# Tuning a minibinder against a Chloroflexota polyketide cyclase

The target is a polyketide cyclase from Chloroflexota, possibly just one domain of it.

Target sequence: MRHFKHQQTTHASKATIWDIWRDVVHWPEWDIELEQATLPGDFVLGAFGTLKAKNSPEGRFEITELTEGESFTFIVRLPLSRLEIAHYFVDSEQTIFVHDVAFRGTLGWLFGMLLGQKYATALPHAMELIQHKAERWFIKPA

Starting binder, our first template: ELSFEEAIERKFGRKFSPKQLKKLEKQALKLGKKFEKESKHLSDEETQELGDRLQMEFQRFVEEVAEEE

Modelled complex:
């Protein structure tokens, strides 16, 4: 699959989801395909970090779009293509957050077919883990 | 970083010579350009079907290249 997305509803605030998204070093807690993620500098447009997926070489990502508290996108470069993952919210009363994944470029079709189904299958569960983390993060004792 | 060679060898479970990899890369580019051109006016379902056909075409080509040694 070359392009796919998933929406997840939560009782947590947009600010809470944003705090989870920007916390790159802890991405492996909800993205079970990741062993490690790093961001040496600030979470800003143009920042570079690293991702190490299971059974894959370490890759580098770049933040290519960022609107503080609202959305961000990063890319991972692939041969003559790129993996793009956009993160944003749907305008609604309850918080709805979206991970929007695309394989772009001339070989985007190839890498989407080689890799995309695995990511598409894993995405709903990863976002459920974000939801649970966010809701436990701010759940107050009775 | 994941290279074309690594992705192909992982997918197909074997090594390829530099000459074979060059042929596979050239064919992948040809099919990628075909996909971009033909999918412009397709529905999502038709685009998926095109992708599936091109995947099968590429897999057949990999088998042909592997037989050339």

All structures and binding outcomes here are computed predictions, untested by experiment.

## K11I/L29K/L31E

Problem: Does K11I/L29K/L31E affect how the binder binds the target?

Solution: It seems to: predicted binding weakens. In the template, Lys11 in helix 1 touches target Leu114, while in helix 2 Leu29 meets target Thr106 and Leu107, and Leu31 meets target Trp109. The variant cannot be placed reliably on the target. Putting charges against a greasy surface is a plausible cause, but the three substitutions cannot be separated.

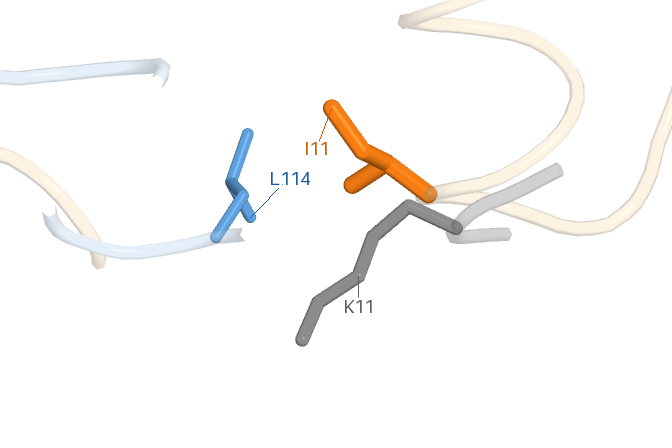
K11I beside target Leu114, with the old side chain gray, the new one orange and the target blue. Only one of the repeated predictions is pictured each time, with dashes for its possible hydrogen bonds; a bond that most other predictions lack is treated as absent in the text.

## D52Y/L54W/F58V

Problem: Should the D52Y/L54W/F58V variant bind worse than the template?

Solution: Yes, it is predicted to bind worse. All three sites are in binder helix 3. Asp52 has no lasting contact, but Leu54 and Phe58 both lean on target Trp109, and Phe58 also reaches target Leu110. No dependable pose emerges, perhaps because enlarging one side chain and shrinking the other spoils the fit around the tryptophan.

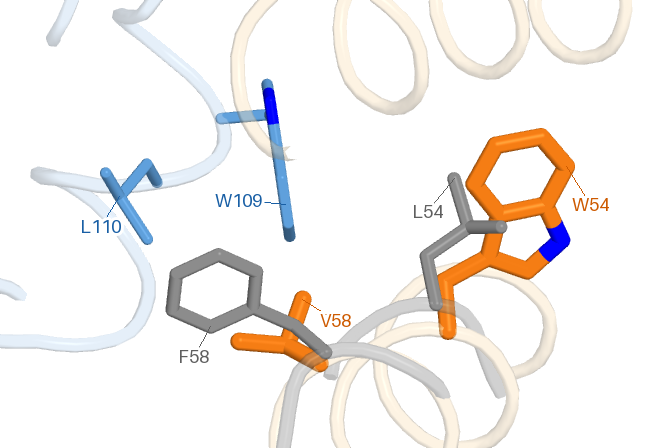
F58V and L54W near target Trp109 and Leu110, with the variant laid onto the template's pose.

## K11F/E68S

Problem: True or false: with K11F/E68S, the binder no longer binds as well as the template.

Solution: False; it is predicted to bind far better. Binder Phe11 keeps the lysine's contact with target Leu114 and adds Met113. An uncharged aromatic ring suits these hydrophobic neighbours. Position 68, at the end of helix 3, stays clear of the target, so Phe11 is the likelier contributor, though it is not tested alone. This variant becomes the template.

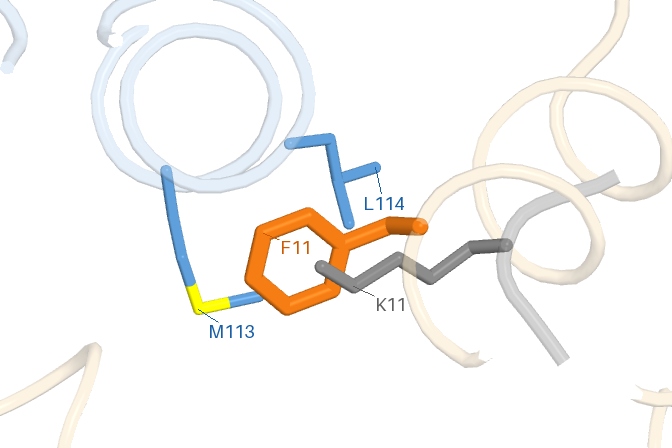
K11F with target Met113 and Leu114.

## E1K

Problem: Does E1K raise, lower or preserve binding?

Solution: It lowers predicted binding. The binder's first residue keeps its backbone-to-backbone hydrogen bond with target Glu58, while binder Gln59, farther away, loses touch with target Met113. The contacts explain little. Possibly a positive charge is less welcome near target Arg60 and Arg77.

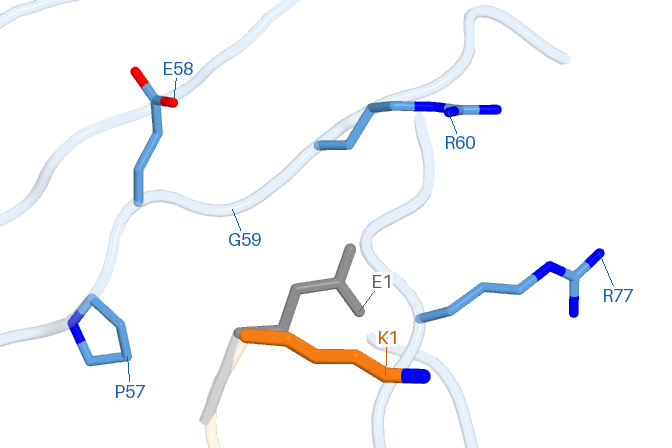
E1K with target Pro57, Glu58, Gly59, Arg60 and Arg77.

## A7L/D44E/F58L

Problem: Does A7L/D44E/F58L make a difference to binding?

Solution: It appears to: modelled binding weakens greatly. In helix 1, Leu7 keeps the alanine's contact with target Phe111 and adds Leu115, which binder Leu2 gives up. Phe58 spans target Trp109, Leu110 and Met113 in the template, whereas Leu58 only grazes Leu110. Position 44 in helix 3 stays off the interface. Crowding at 7 and a gap at 58 could both contribute.

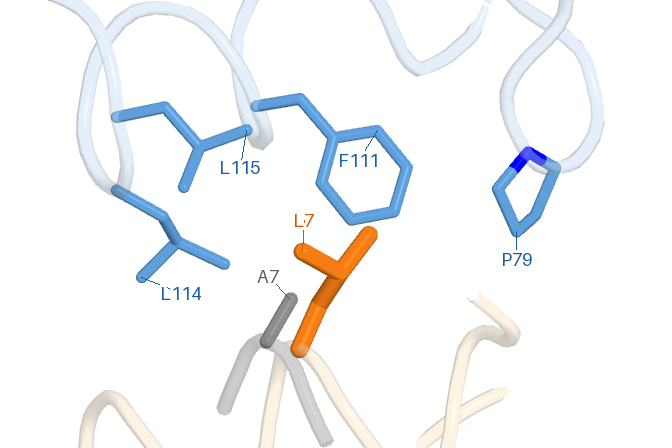
A7L among target Pro79, Phe111, Leu114 and Leu115.

## Q48D

Problem: Should we expect the Q48D variant to bind worse than the template?

Solution: No, it is expected to bind better. Gln48 in binder helix 3 has no steady partner, but Asp48 forms a salt bridge with target Arg2. Binder Gln55 also gains a hydrogen bond to the backbone of target Trp109. The new charge pair probably helps hold helix 3 in place. Q48D joins the template.

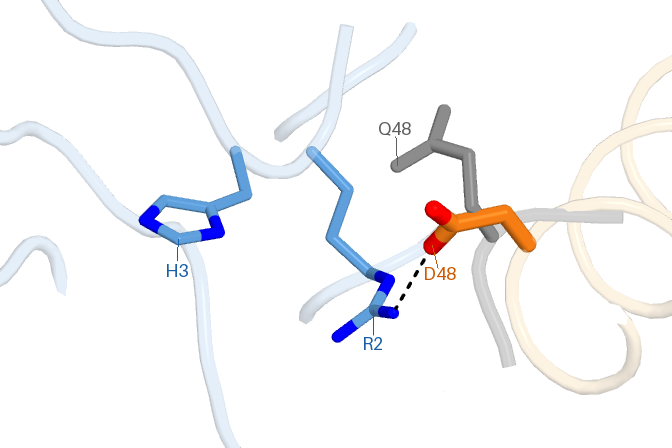
Q48D with target Arg2 and His3.

## K33P/Q55Y

Problem: True or false: K33P/Q55Y leaves the binder binding less well than the template.

Solution: True, and the predicted drop is large. In helix 2, Pro33 loses the lysine's faint contact with target Thr106, and proline tends to disrupt helices. In helix 3, Tyr55 gives up the glutamine's hydrogen bond and packing with target Trp109, keeping Met113 and adding Leu110 and Leu114. Binder residues 1 and 2 also lose their hold, suggesting a shifted fit.

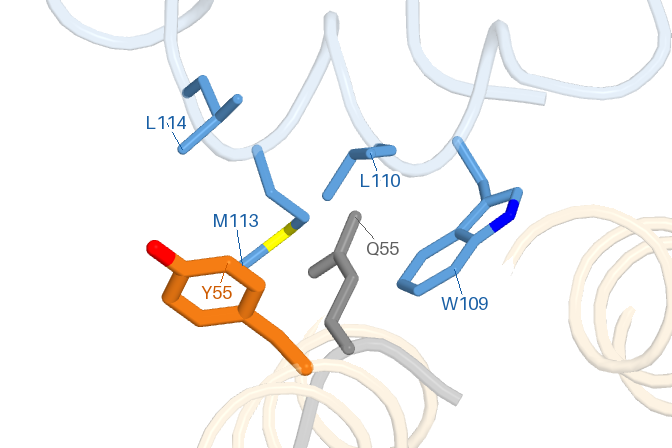
Q55Y with target Trp109, Leu110, Met113 and Leu114.

## F4W/L31A

Problem: Does F4W/L31A raise, lower or preserve binding?

Solution: It sharply lowers predicted binding. In helix 1, Phe4 rests against target Leu110, but the larger Trp4 meets Pro79 instead. Binder Ala31 still touches target Trp109, with less hydrophobic surface to offer than leucine, and binder Gln55 loses its hydrogen bond. Either substitution might loosen the grip on the target's Trp109 helix.

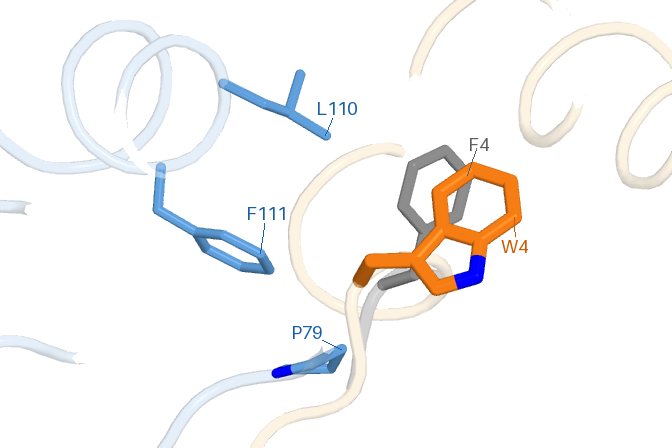
F4W with target Pro79, Leu110 and Phe111.

## R10P

Problem: Does R10P affect how the binder binds?

Solution: It seems to: computed binding weakens. Arg10 in binder helix 1 hydrogen-bonds to target Ser56 and the backbone of Asn55. Proline makes neither bond and may also distort the helix, which would fit binder Leu2 and Ile8 slipping off target Leu115 and Leu114.

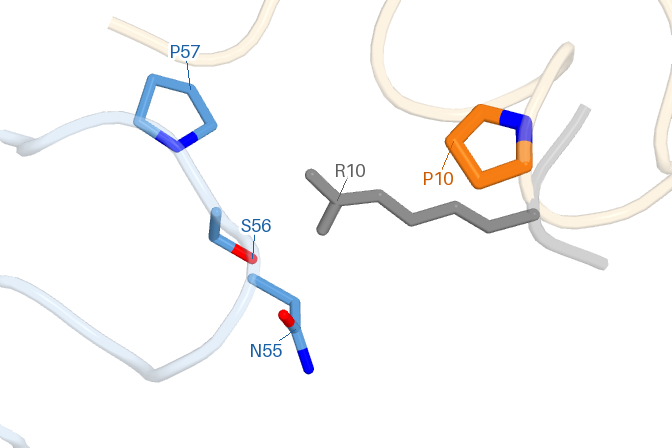
R10P beside target Asn55, Ser56 and Pro57.

## E1L/A7V/Q55L

Problem: Should the E1L/A7V/Q55L variant bind worse than the template?

Solution: Yes, far worse, by prediction. Binder Leu1 trades the backbone bond with target Glu58 for contact with Val76. Binder Val7 adds target Leu114 and Leu115 to Phe111, while binder Leu55 keeps only Met113. Meanwhile, binder Leu2 and Phe4 lose their usual leucine partners. The added hydrophobic contacts seem to displace existing ones, though no single substitution can be blamed.

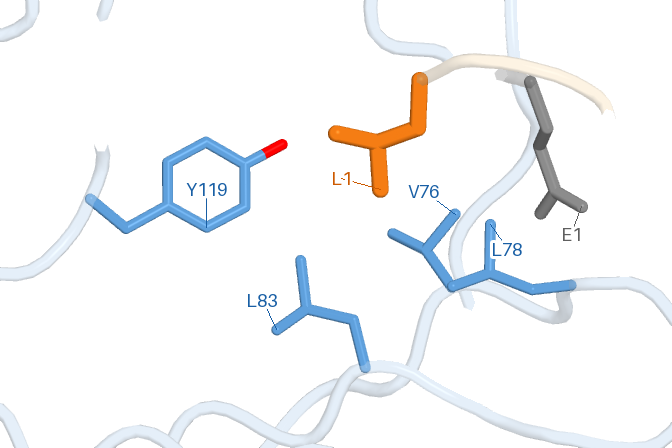
E1L near target Val76, Leu78, Leu83 and Tyr119, with the old binder laid onto the new pose.

## L54H/Q55Y

Problem: True or false: with L54H/Q55Y, the binder no longer matches the template's binding.

Solution: True; it is modelled to bind much less well. Binder His54 still touches target Trp109, but is more polar than leucine. Binder Tyr55 contacts target Trp109, Met113 and Leu114 without the glutamine's hydrogen bond. Binder Ile8 and Phe11 lose target Leu114 and Met113 respectively, as though the tyrosine competes for their space.

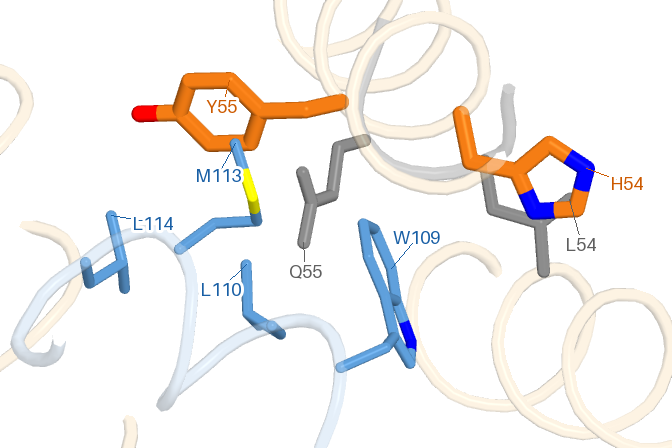
Q55Y and L54H with target Trp109, Leu110, Met113 and Leu114.

## Q55Y

Problem: Does Q55Y alone raise, lower or preserve binding?

Solution: It lowers predicted binding. Binder Tyr55 leaves target Trp109 and lies against Leu110, Met113 and Leu114. Binder Phe4 and Ile8 lose those same two leucines, so the ring is probably too bulky here. The drop is smaller than with K33P or L54H included, suggesting that each carries its own cost.

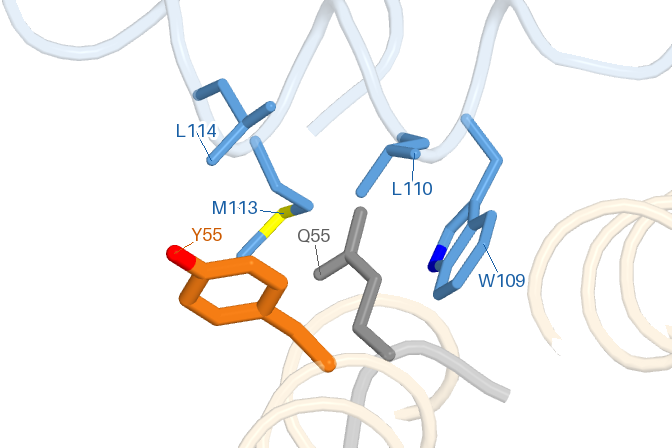
Q55Y with target Trp109, Leu110, Met113 and Leu114.

## E6F/F58V

Problem: Does E6F/F58V change how the binder binds?

Solution: It seems to: predicted binding falls steeply. In helix 1, Phe6 adds target Ser56 to the glutamate's contact with Pro57. Binder Val58 retains target Trp109 but loses Leu110 and Met113. Valine probably cannot fill the ring's space, although Phe6 may share responsibility.

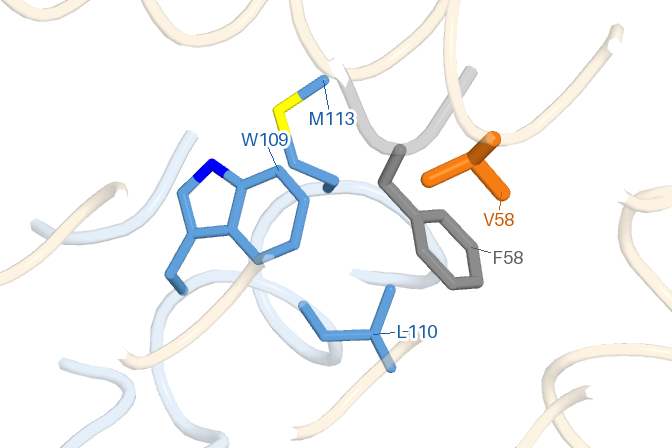
F58V with target Trp109, Leu110 and Met113.

## F58L/Q59R

Problem: Should the F58L/Q59R variant bind worse than the template?

Solution: Yes, it is expected to bind far worse. Binder Leu58 only brushes target Trp109, Leu110 and Met113, and its neighbour Arg59 loses the glutamine's contact with Met113. Both substitutions thin the packing of helix 3 against this hydrophobic patch, a likely reason for the decline.

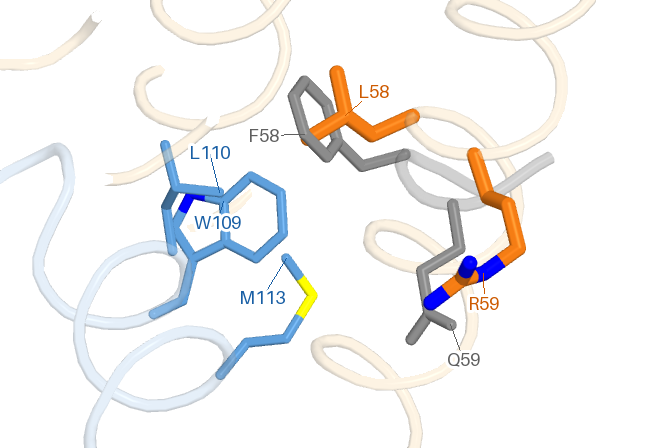
F58L and Q59R with target Trp109, Leu110 and Met113.

## L29F/F58M

Problem: True or false: with L29F/F58M, the binder binds less well than the template.

Solution: True, far less well in the prediction. Binder Phe29 settles against target Leu80 and Leu107, which the leucine only skims. Binder Met58, however, holds no stable contact. A flexible chain seems a poor stand-in for the flat ring. Every variant replacing Phe58 has fared worse, though each also carries other substitutions.

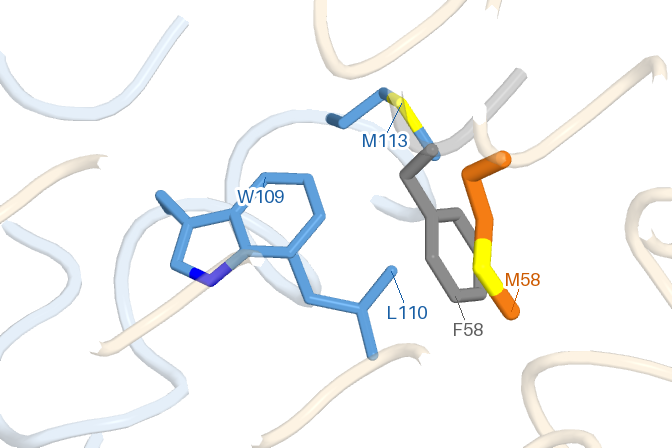
F58M with target Trp109, Leu110 and Met113.

## E6T/E36D

Problem: Does E6T/E36D raise, lower or preserve binding?

Solution: It raises predicted binding. Binder Thr6 has a lighter touch on target Pro57 than the glutamate. In helix 2, Asp36 keeps both the hydrogen bond and the packing with target Thr106. A shorter side chain may make that bond with less loss of freedom, but the contacts offer no clear explanation. Both substitutions enter the template.

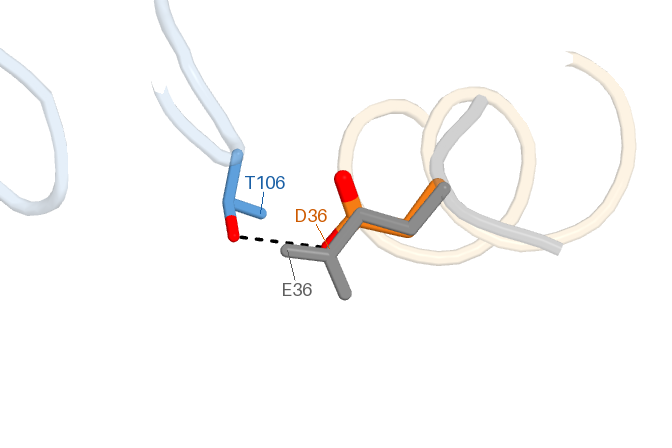
E36D with target Thr106.

## F35Y/Q55A/M56D

Problem: Does F35Y/Q55A/M56D affect how the binder binds?

Solution: It seems to: predicted binding improves. In helix 2, Phe35 touches target Arg2 and Trp109; Tyr35 stays against Trp109 and hydrogen-bonds to Arg2, as its added hydroxyl allows. Binder Ala55 keeps only target Met113, so the glutamine's hydrogen bond is dispensable here. Position 56 in helix 3 makes no lasting contact either way. Tyr35 is a plausible source of the gain, but is not isolated. All three substitutions are kept.

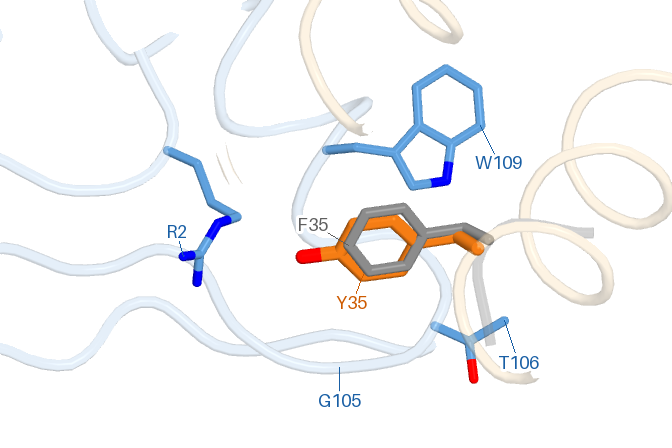
F35Y with target Arg2, Gly105, Thr106 and Trp109.

## The resulting design

The best design carries E6T/K11F/F35Y/E36D/Q48D/Q55A/M56D/E68S. It has a confidently modelled interface and is predicted to bind far better than the starting binder.

Final sequence: ELSFETAIERFFGRKFSPKQLKKLEKQALKLGKKYDKESKHLSDEETDELGDRLADEFQRFVEEVAESE

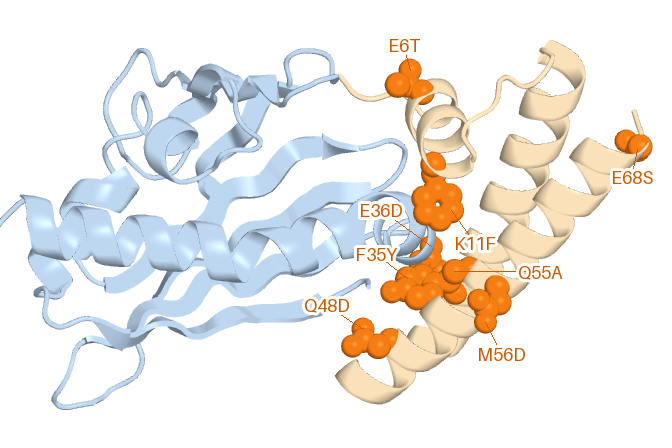
The final complex, with the target pale blue, the binder pale orange and side chains that differ from the start as orange spheres.

## What this target wants

The predictions favor well-fitted hydrophobic side chains along the target's helical stretch from Trp109 to Leu115. Binder Leu31, Tyr35, Leu54 and Phe58 gather around target Trp109, while Leu2, Phe4, Ala7, Ile8 and Phe11 cover the other greasy residues. Aromatic rings appear to suit binder positions 11 and 58, with a small residue at 7 and alanine or glutamine at 55.

Around that core, they favor polar partners. Binder Asp48 and Tyr35 engage target Arg2, binder Asp36 bonds to Thr106, binder Arg10 reaches Asn55 and Ser56, and the backbone of binder Glu1 pairs with Glu58.

They disfavor tyrosine at binder position 55, lysine at 1 and proline at 10. Evidence from combined substitutions also argues against replacing Phe58, enlarging positions 4 or 7, putting proline at 33, or making the residues around target Trp109 at 31 and 54 polar. An added contact is of little use here if it displaces a well-placed neighbour.